Nanobody design against a Listeria ArsD family arsenic metallochaperone

Target sequence: MIEITYFCLMNEQNENVEVMKSFMNTDFQEEYLKFYGKKVDMKLFAMEDSIEPFVENKKVYTELKLHGIKSLPILIVNNKLVAKEHFALVKILPEYLGNGLSIQSEE

Starting nanobody, numbered sequentially like the target: QVQLVESGGGLVQPGGRLRLSCAASGFTGKIIEMQWYRQSPGTERELVAAILVPLDITDYGDSVKGRFTISRDNAKTTVYLEMNSLKPEDTATYYCSALDRFGTYWGRGTQVTVSS

Backbone model:
């Protein structure tokens, strides 16, 4: 199973938020499980909606304590902080979901 | 009709103290962060202090760390700046800002003058 969680400020809208929303489509997650046999859990948490996810993730909370809101956005994959502040999801996500996010046939 | 109203500015002697207040009203959502900035004529606007409201996590500019304290009223959306050991270089217009889900808002500022 792959857990991907994107922590952000919603009013700092950018390409990353749109990319996360695209992957959070239930059809994608169901199709990924169907074709790759792996469950993917993708979530976006905006601080404006709820603070609780930011407190519950110790790595995220530590970043907020040390550097405040400028730590955001933060990307967590399988409970590991893999990127913060300045990154492009389109470059990072294929490394975790597979280079063939667009379908690779099994033979 | 979001409003941020600063108060508490004035004239004070070096070594003195002041307490600034920023009253927030008209917000329909939760305020995420509140900040104090200052600006003197001919200078860039400078971050003084910030508070991440839900968690009360604070941060300070290097020039005021140890002398200024940001805090808030737990029952209201009012933020304070306690300014101690004031110096002539603290002379500036102090601005309050707030962040919610719709954007960043600014107050009109309050003048602080530190002079003999």
């Amino acid at each position: 199973m792959i857990e991907i969680t994107y922590f952000c400020l919603m009013n700092e809208q950018n390409e990353n938020v749109e990319v996360m929303k695209s992957f959070m489509n239930t059809d994608f997650q169901e199709e990924y499980l169907k074709f790759y046999g792996k469950k993917v859990d993708m979530k976006l948490f905006a601080m404006e909606d709820s603070i609780e996810p930011f407190v519950e993730n110790k790595k995220v909370y530590t970043e907020l304590k040390l550097h405040g809101i400028k730590s955001l956005p933060i990307l967590i994959v399988n409970n590991k902080l893999v990127a913060k502040e300045h990154f492009a999801l389109v470059k990072i996500l294929p490394e975790y979901l597979g280079n063939g996010l667009s379908i690779q046939s099994e033979e | 009709q979001v409003q941020l109203v600063e108060s508490g500015g004035g004239l004070v002697q070096p070594g003195g103290r002041l307490r600034l207040s920023c009253a927030a009203s008209g917000f329909t959502g939760k305020i995420i962060e509140m900040q104090w900035y200052r600006q003197s004529p001919g200078t860039e606007r400078e971050l003084v202090a910030a508070i991440l409201v839900p968690l009360d996590i604070t941060d300070y500019g290097d020039s005021v760390k140890g002398r200024f304290t940001i805090s808030r009223d737990n029952a209201k959306t009012t933020v304070y700046l306690e300014m101690n050991s004031l110096k002539p270089e603290d002379t500036a217009t102090y601005y309050c800002s707030a962040l919610d889900r719709f954007g960043t808002y600014w107050g009109r500022g309050t003048q602080v003058t530190v002079s003999s």

All structures and outcomes here are computed, and none was measured experimentally.

1. L52I changes CDR2 of the starting design, which has no reliable pose. Is this candidate predicted to hold the target more tightly? Prediction: Seemingly yes. Ile52 rests against the target's Gly68 and Ile69, where branching nearer the backbone may fit better. This becomes the template, the best design so far.

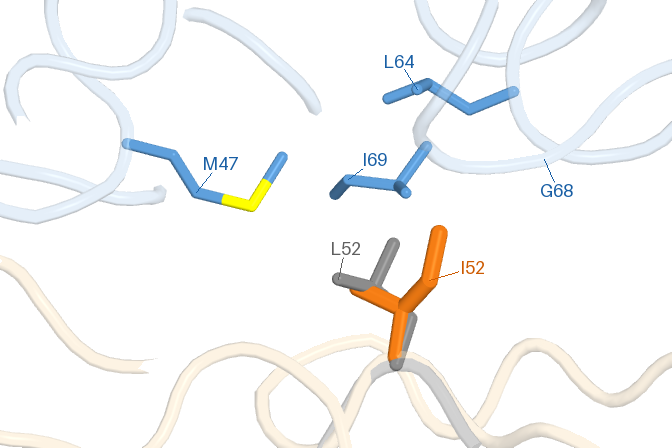
L52I near target Gly68 and Ile69, with the old side chain gray, the new one orange and target residues blue. The close-ups each come from a single predicted structure, whose polar contacts are dashed; the text goes by what most predictions agree on, which may be fewer bonds.

2. E33S replaces a CDR1 glutamate touching target Ile69, and I52L replaces the isoleucine against Gly68 and Ile69. Do they reduce predicted binding? Prediction: Yes, sharply. No reliable pose remains. Restoring the starting leucine is a plausible cause, though Ser33 may contribute.

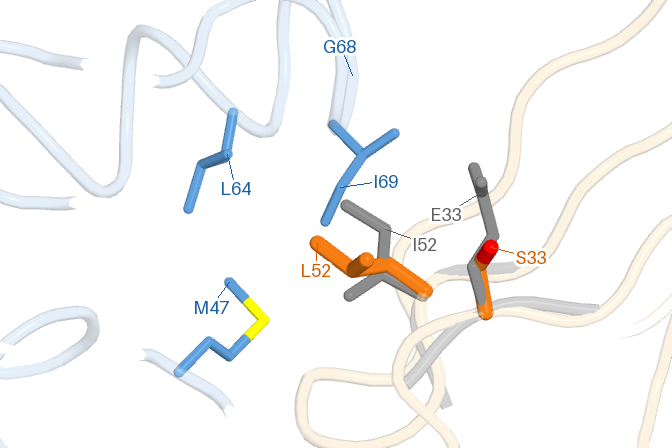
I52L and E33S overlaid on the template's pose, near target Gly68 and Ile69.

3. P54I replaces a CDR2 proline touching target Ile51. R101N replaces a CDR3 arginine that lies against target Glu48 and forms a salt bridge with Asp49. For predicted binding, is this an upgrade or a downgrade? Prediction: A large downgrade. The model cannot place the binder confidently. Losing either proline's rigidity or arginine's charge could be responsible.

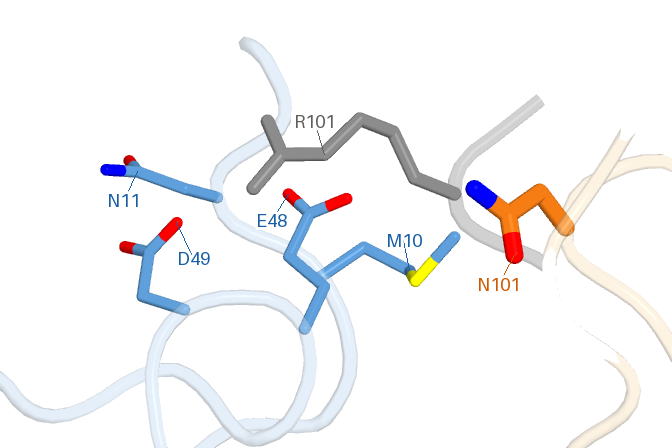
R101N near target Glu48 and Asp49.

4. L55Y changes a CDR2 leucine touching target Ile51, while R101H changes the arginine beside Glu48 and Asp49. Is this candidate expected to bind worse than the template? Prediction: Yes, much worse. Its placement is uncertain. Short, mostly neutral histidine probably cannot keep the salt bridge, and tyrosine may be too bulky.

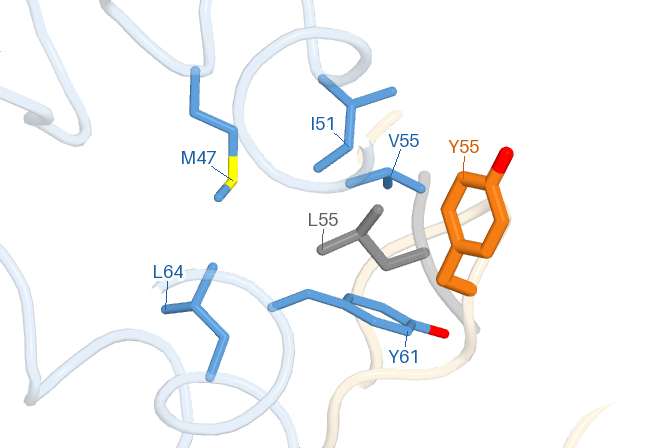
L55Y near target Ile51, Val55 and Tyr61.

5. R101I replaces the arginine paired with target Asp49, and G103S replaces a CDR3 glycine grazing target Asn11. Assess whether they damage predicted binding. Prediction: They do, severely. No dependable pose emerges. Three candidates lacking Arg101 have now fared badly, suggesting that its charge matters, although each carries a second replacement.

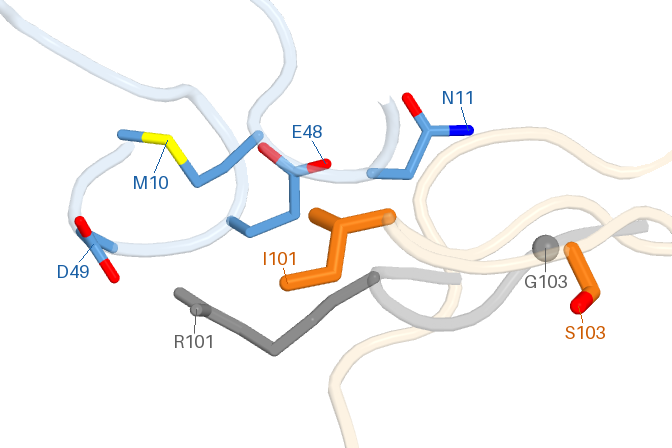
R101I and G103S overlaid on the template's pose, near target Asn11, Glu48 and Asp49.

6. I57H replaces a CDR2 isoleucine nestled against target Tyr61, Leu64 and Lys65. L99M replaces a CDR3 leucine brushing target Leu9 and Asn11. Would they make predicted binding worse or better? Prediction: Far worse. The binder has no settled position. Polar histidine may suit this largely hydrophobic patch poorly, but methionine's effect cannot be separated.

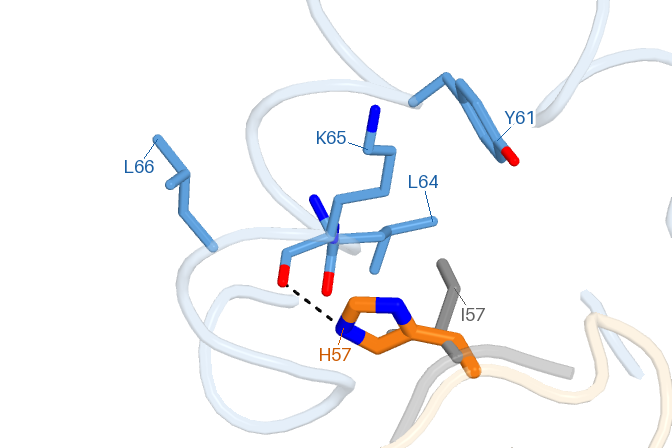
I57H near target Tyr61, Leu64 and Lys65.

7. I57F changes that same isoleucine, and T58P changes its neighbor, which has no lasting target contact. Is this candidate predicted to grip more tightly? Prediction: Seemingly yes. Phe57 keeps the contacts with target Tyr61, Leu64 and Lys65, and binder Leu55 now reaches Leu64. The ring may cover the patch better, or Pro58, still without steady contact, may stiffen the loop. Both enter the template.

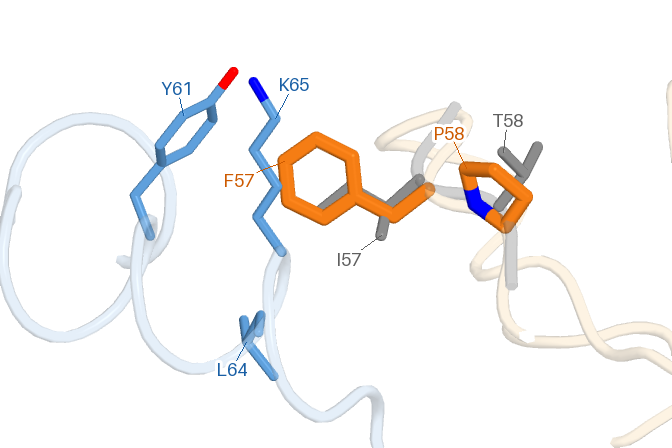
I57F and T58P near target Tyr61, Leu64 and Lys65.

8. E33S replaces the glutamate on target Ile69, and F57I replaces the ring against Tyr61, Leu64 and Lys65. Do they reduce predicted binding? Prediction: Yes, they reduce it. Ser33 only skims Ile69, and Ile57 misses Tyr61. Binder Leu55 loses target Leu64 and Arg101 stops resting on Glu48, although Asp59 gains contact with Gly68 and Lys70. Both smaller side chains probably cover less surface.

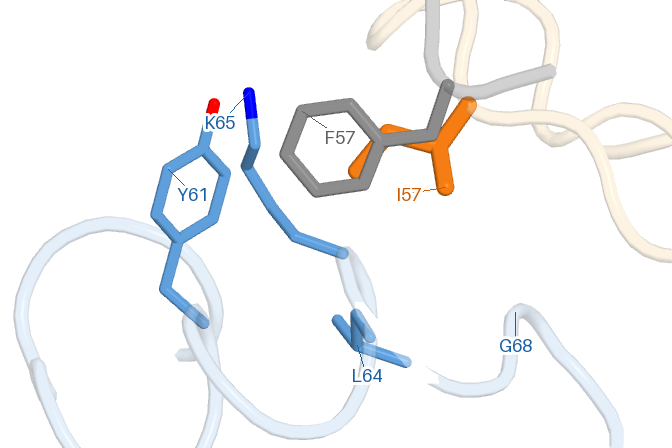
F57I near target Tyr61, Leu64 and Lys65.

9. P54W replaces the proline on target Ile51, and F57E replaces the phenylalanine on Tyr61, Leu64 and Lys65. Is this a predicted upgrade or downgrade? Prediction: A steep downgrade. No convincing pose is found. Tryptophan may crowd the interface, and glutamate may be costly against a hydrophobic patch, even with lysine nearby.

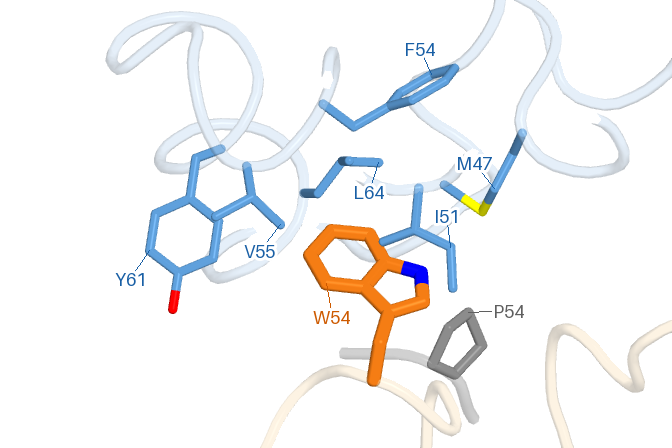
P54W near target Met47, Ile51 and Tyr61.

10. D59W replaces a CDR2 aspartate that forms a salt bridge with target Lys70. Is this candidate expected to bind worse than the template? Prediction: Yes, far worse. The pose becomes unreliable. This lone replacement suggests that a small, acidic side chain suits the lysine's surroundings better than a bulky ring.

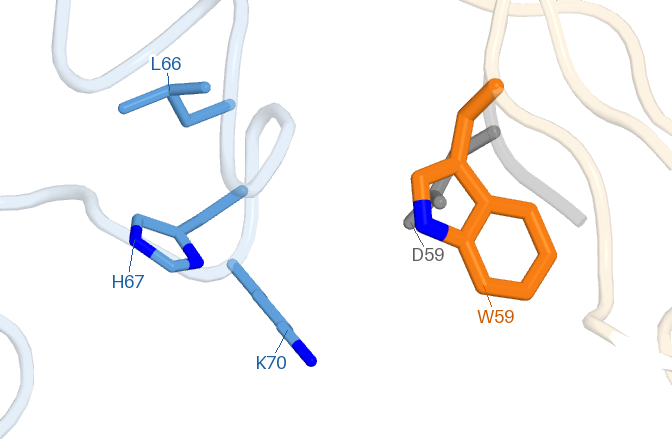
D59W near target His67 and Lys70.

11. G103I changes the CDR3 glycine that lightly touches target Asn11. Assess whether it damages predicted binding. Prediction: It does, badly. The binder cannot be placed reliably. So faint a contact does not explain this; the loop may need glycine's flexibility or small size.

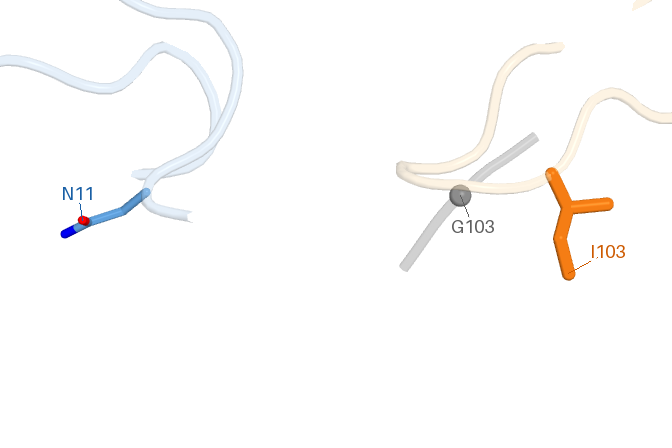
G103I near target Asn11.

12. P54N replaces the proline resting on target Ile51. Would it make predicted binding worse or better? Prediction: Much worse. There is no trustworthy pose. Since candidates with hydrophobic isoleucine or tryptophan here also fared badly, proline's shape and backbone constraint probably matter beyond its nonpolar surface.

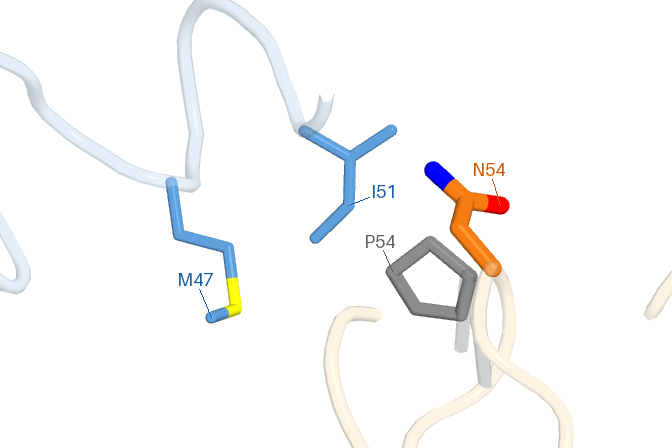
P54N near target Met47 and Ile51.

13. L99Y replaces the leucine grazing target Leu9 and Asn11. D100T replaces a CDR3 aspartate whose backbone hydrogen-bonds to Asn11. Is this candidate predicted to hold on more tightly? Prediction: Seemingly yes. Tyr99 lies against target Leu9, Asn11 and Glu48, hydrogen-bonding to Glu48 and the Asn11 backbone. Thr100 keeps its backbone bond, while binder Arg101 adds one from its backbone to Asn11 and another to the Glu48 backbone. Tyrosine's reach may help, as may removing a negative charge near an acidic surface. Both join the template.

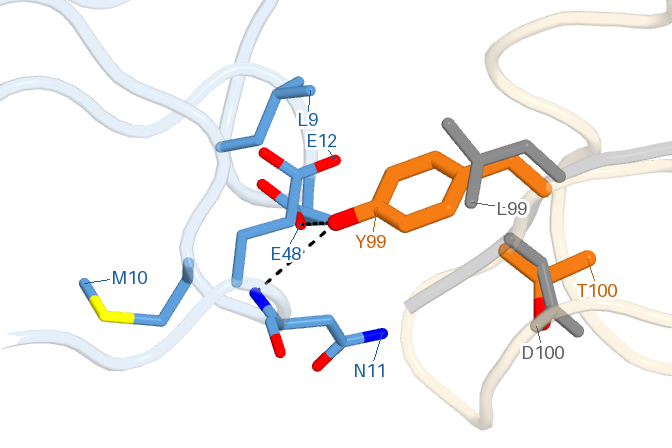
L99Y and D100T near target Leu9, Asn11 and Glu48.

14. E33Y replaces the CDR1 glutamate touching target Ile69. Does it reduce predicted binding? Prediction: No, it increases it. Tyr33 spans target Leu9, Glu12 and Ile69 and hydrogen-bonds to Glu12, so a neutral ring with a hydroxyl seems to suit this mixed surface. Binder Asp59 trades its salt bridge for packing on target Lys70 and a hydrogen bond to the Ile69 backbone, and the backbone of binder Tyr60 bonds to Lys70. The Leu55 contact with target Leu64 and the Thr100 bond to Asn11 disappear. E33Y is carried into the template.

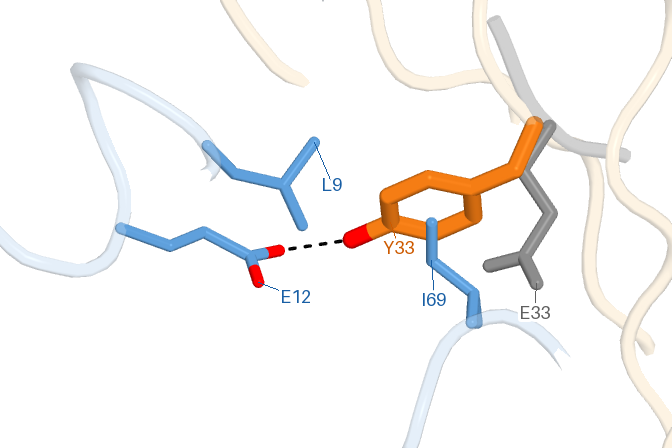
E33Y near target Leu9, Glu12 and Ile69.

15. A50M replaces a CDR2 alanine just brushing target Ile69. For predicted binding, is it an upgrade or a downgrade? Prediction: A large downgrade. Met50 presses on target Gly68 and Ile69, but binder Tyr33 loses its packing on Leu9 and Glu12, and Asp59 loses Gly68. The longer side chain apparently displaces more useful neighbors.

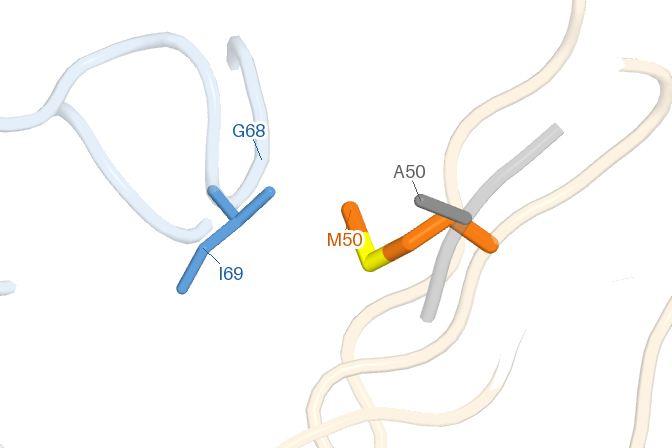
A50M near target Gly68 and Ile69.

16. Y99Q replaces the tyrosine that now touches target Leu9, Asn11, Glu12 and Glu48 and hydrogen-bonds to Asn11 and Glu48. Is this candidate expected to bind worse than the template? Prediction: Yes, much worse. Gln99 only skims Asn11 and Glu48. Binder Tyr33 loses target Glu12 and Arg101 loses its bond to Asn11, though Asp59 gains one to the Lys70 backbone. Polarity alone seems insufficient; the ring probably also supports neighboring contacts.

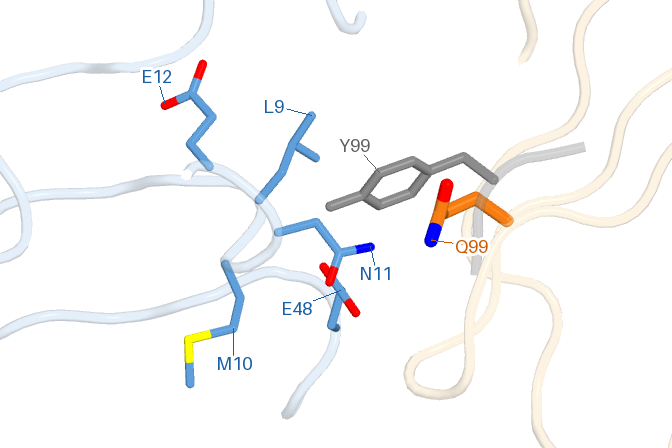
Y99Q near target Leu9, Asn11, Glu12 and Glu48.

17. I52V replaces the isoleucine now against target Leu64, Gly68 and Ile69. R101K replaces the arginine that bonds to Asn11, Glu48 and Asp49. Assess whether they damage predicted binding. Prediction: They do; binding suffers. Val52 keeps Gly68 and Ile69 but exchanges Leu64 for Met47. Lys101 still bonds to Asn11 and touches Glu48, but lacks the Asp49 salt bridge and the bond to the Glu48 backbone. Arginine's reach and forked tip may matter beyond its charge, though valine could share the blame.

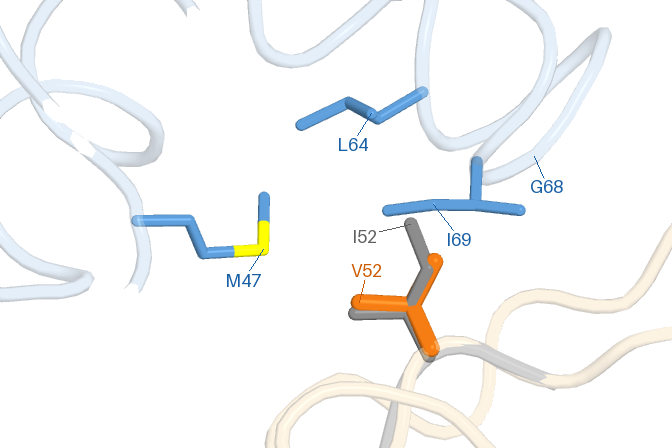
I52V near target Met47, Leu64, Gly68 and Ile69.

The best design overall is candidate 14, carrying E33Y, L52I, I57F, T58P, L99Y and D100T. It has a confidently modelled interface and is predicted to bind far better than the start.

Final sequence: QVQLVESGGGLVQPGGRLRLSCAASGFTGKIIYMQWYRQSPGTERELVAAIIVPLDFPDYGDSVKGRFTISRDNAKTTVYLEMNSLKPEDTATYYCSAYTRFGTYWGRGTQVTVSS

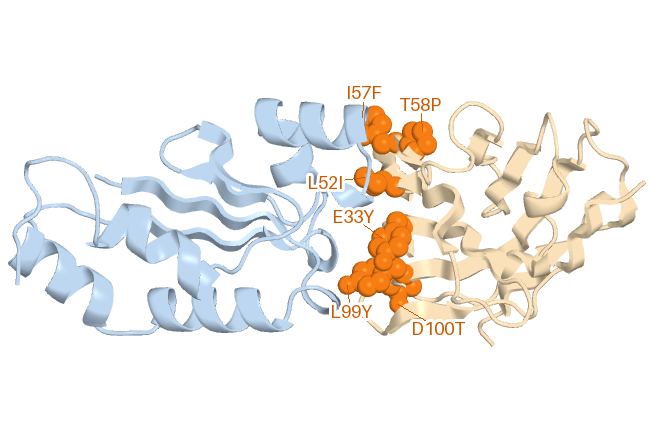
The final complex, with the target pale blue, the binder pale orange and side chains that differ from the start as orange spheres.

Against the target's largely helical, hydrophobic surface, the predictions favor closely fitted nonpolar side chains: binder Ile52 on Leu64, Gly68 and Ile69, Phe57 on Tyr61, Leu64 and Lys65, and Pro54 and Leu55 on Ile51. Binder Ile32, never varied, adds contact with target Met47 and Glu48. Near target Lys70, they favor keeping the binder's small, acidic Asp59.

Around target Leu9, Asn11, Glu12 and Glu48, they favor tyrosines at binder positions 33 and 99, which both pack and hydrogen-bond. Binder Arg101 appears best suited to target Glu48 and Asp49, although it was only ever replaced alongside another residue. Pro58 and Thr100 belong to the best design, but their separate value is unknown.

The predictions argue against bulk at binder positions 50, 59 and 103, leucine at 52, replacing Pro54 or giving up the ring at 99, and, less certainly, against polar side chains at 57 or serine at 33.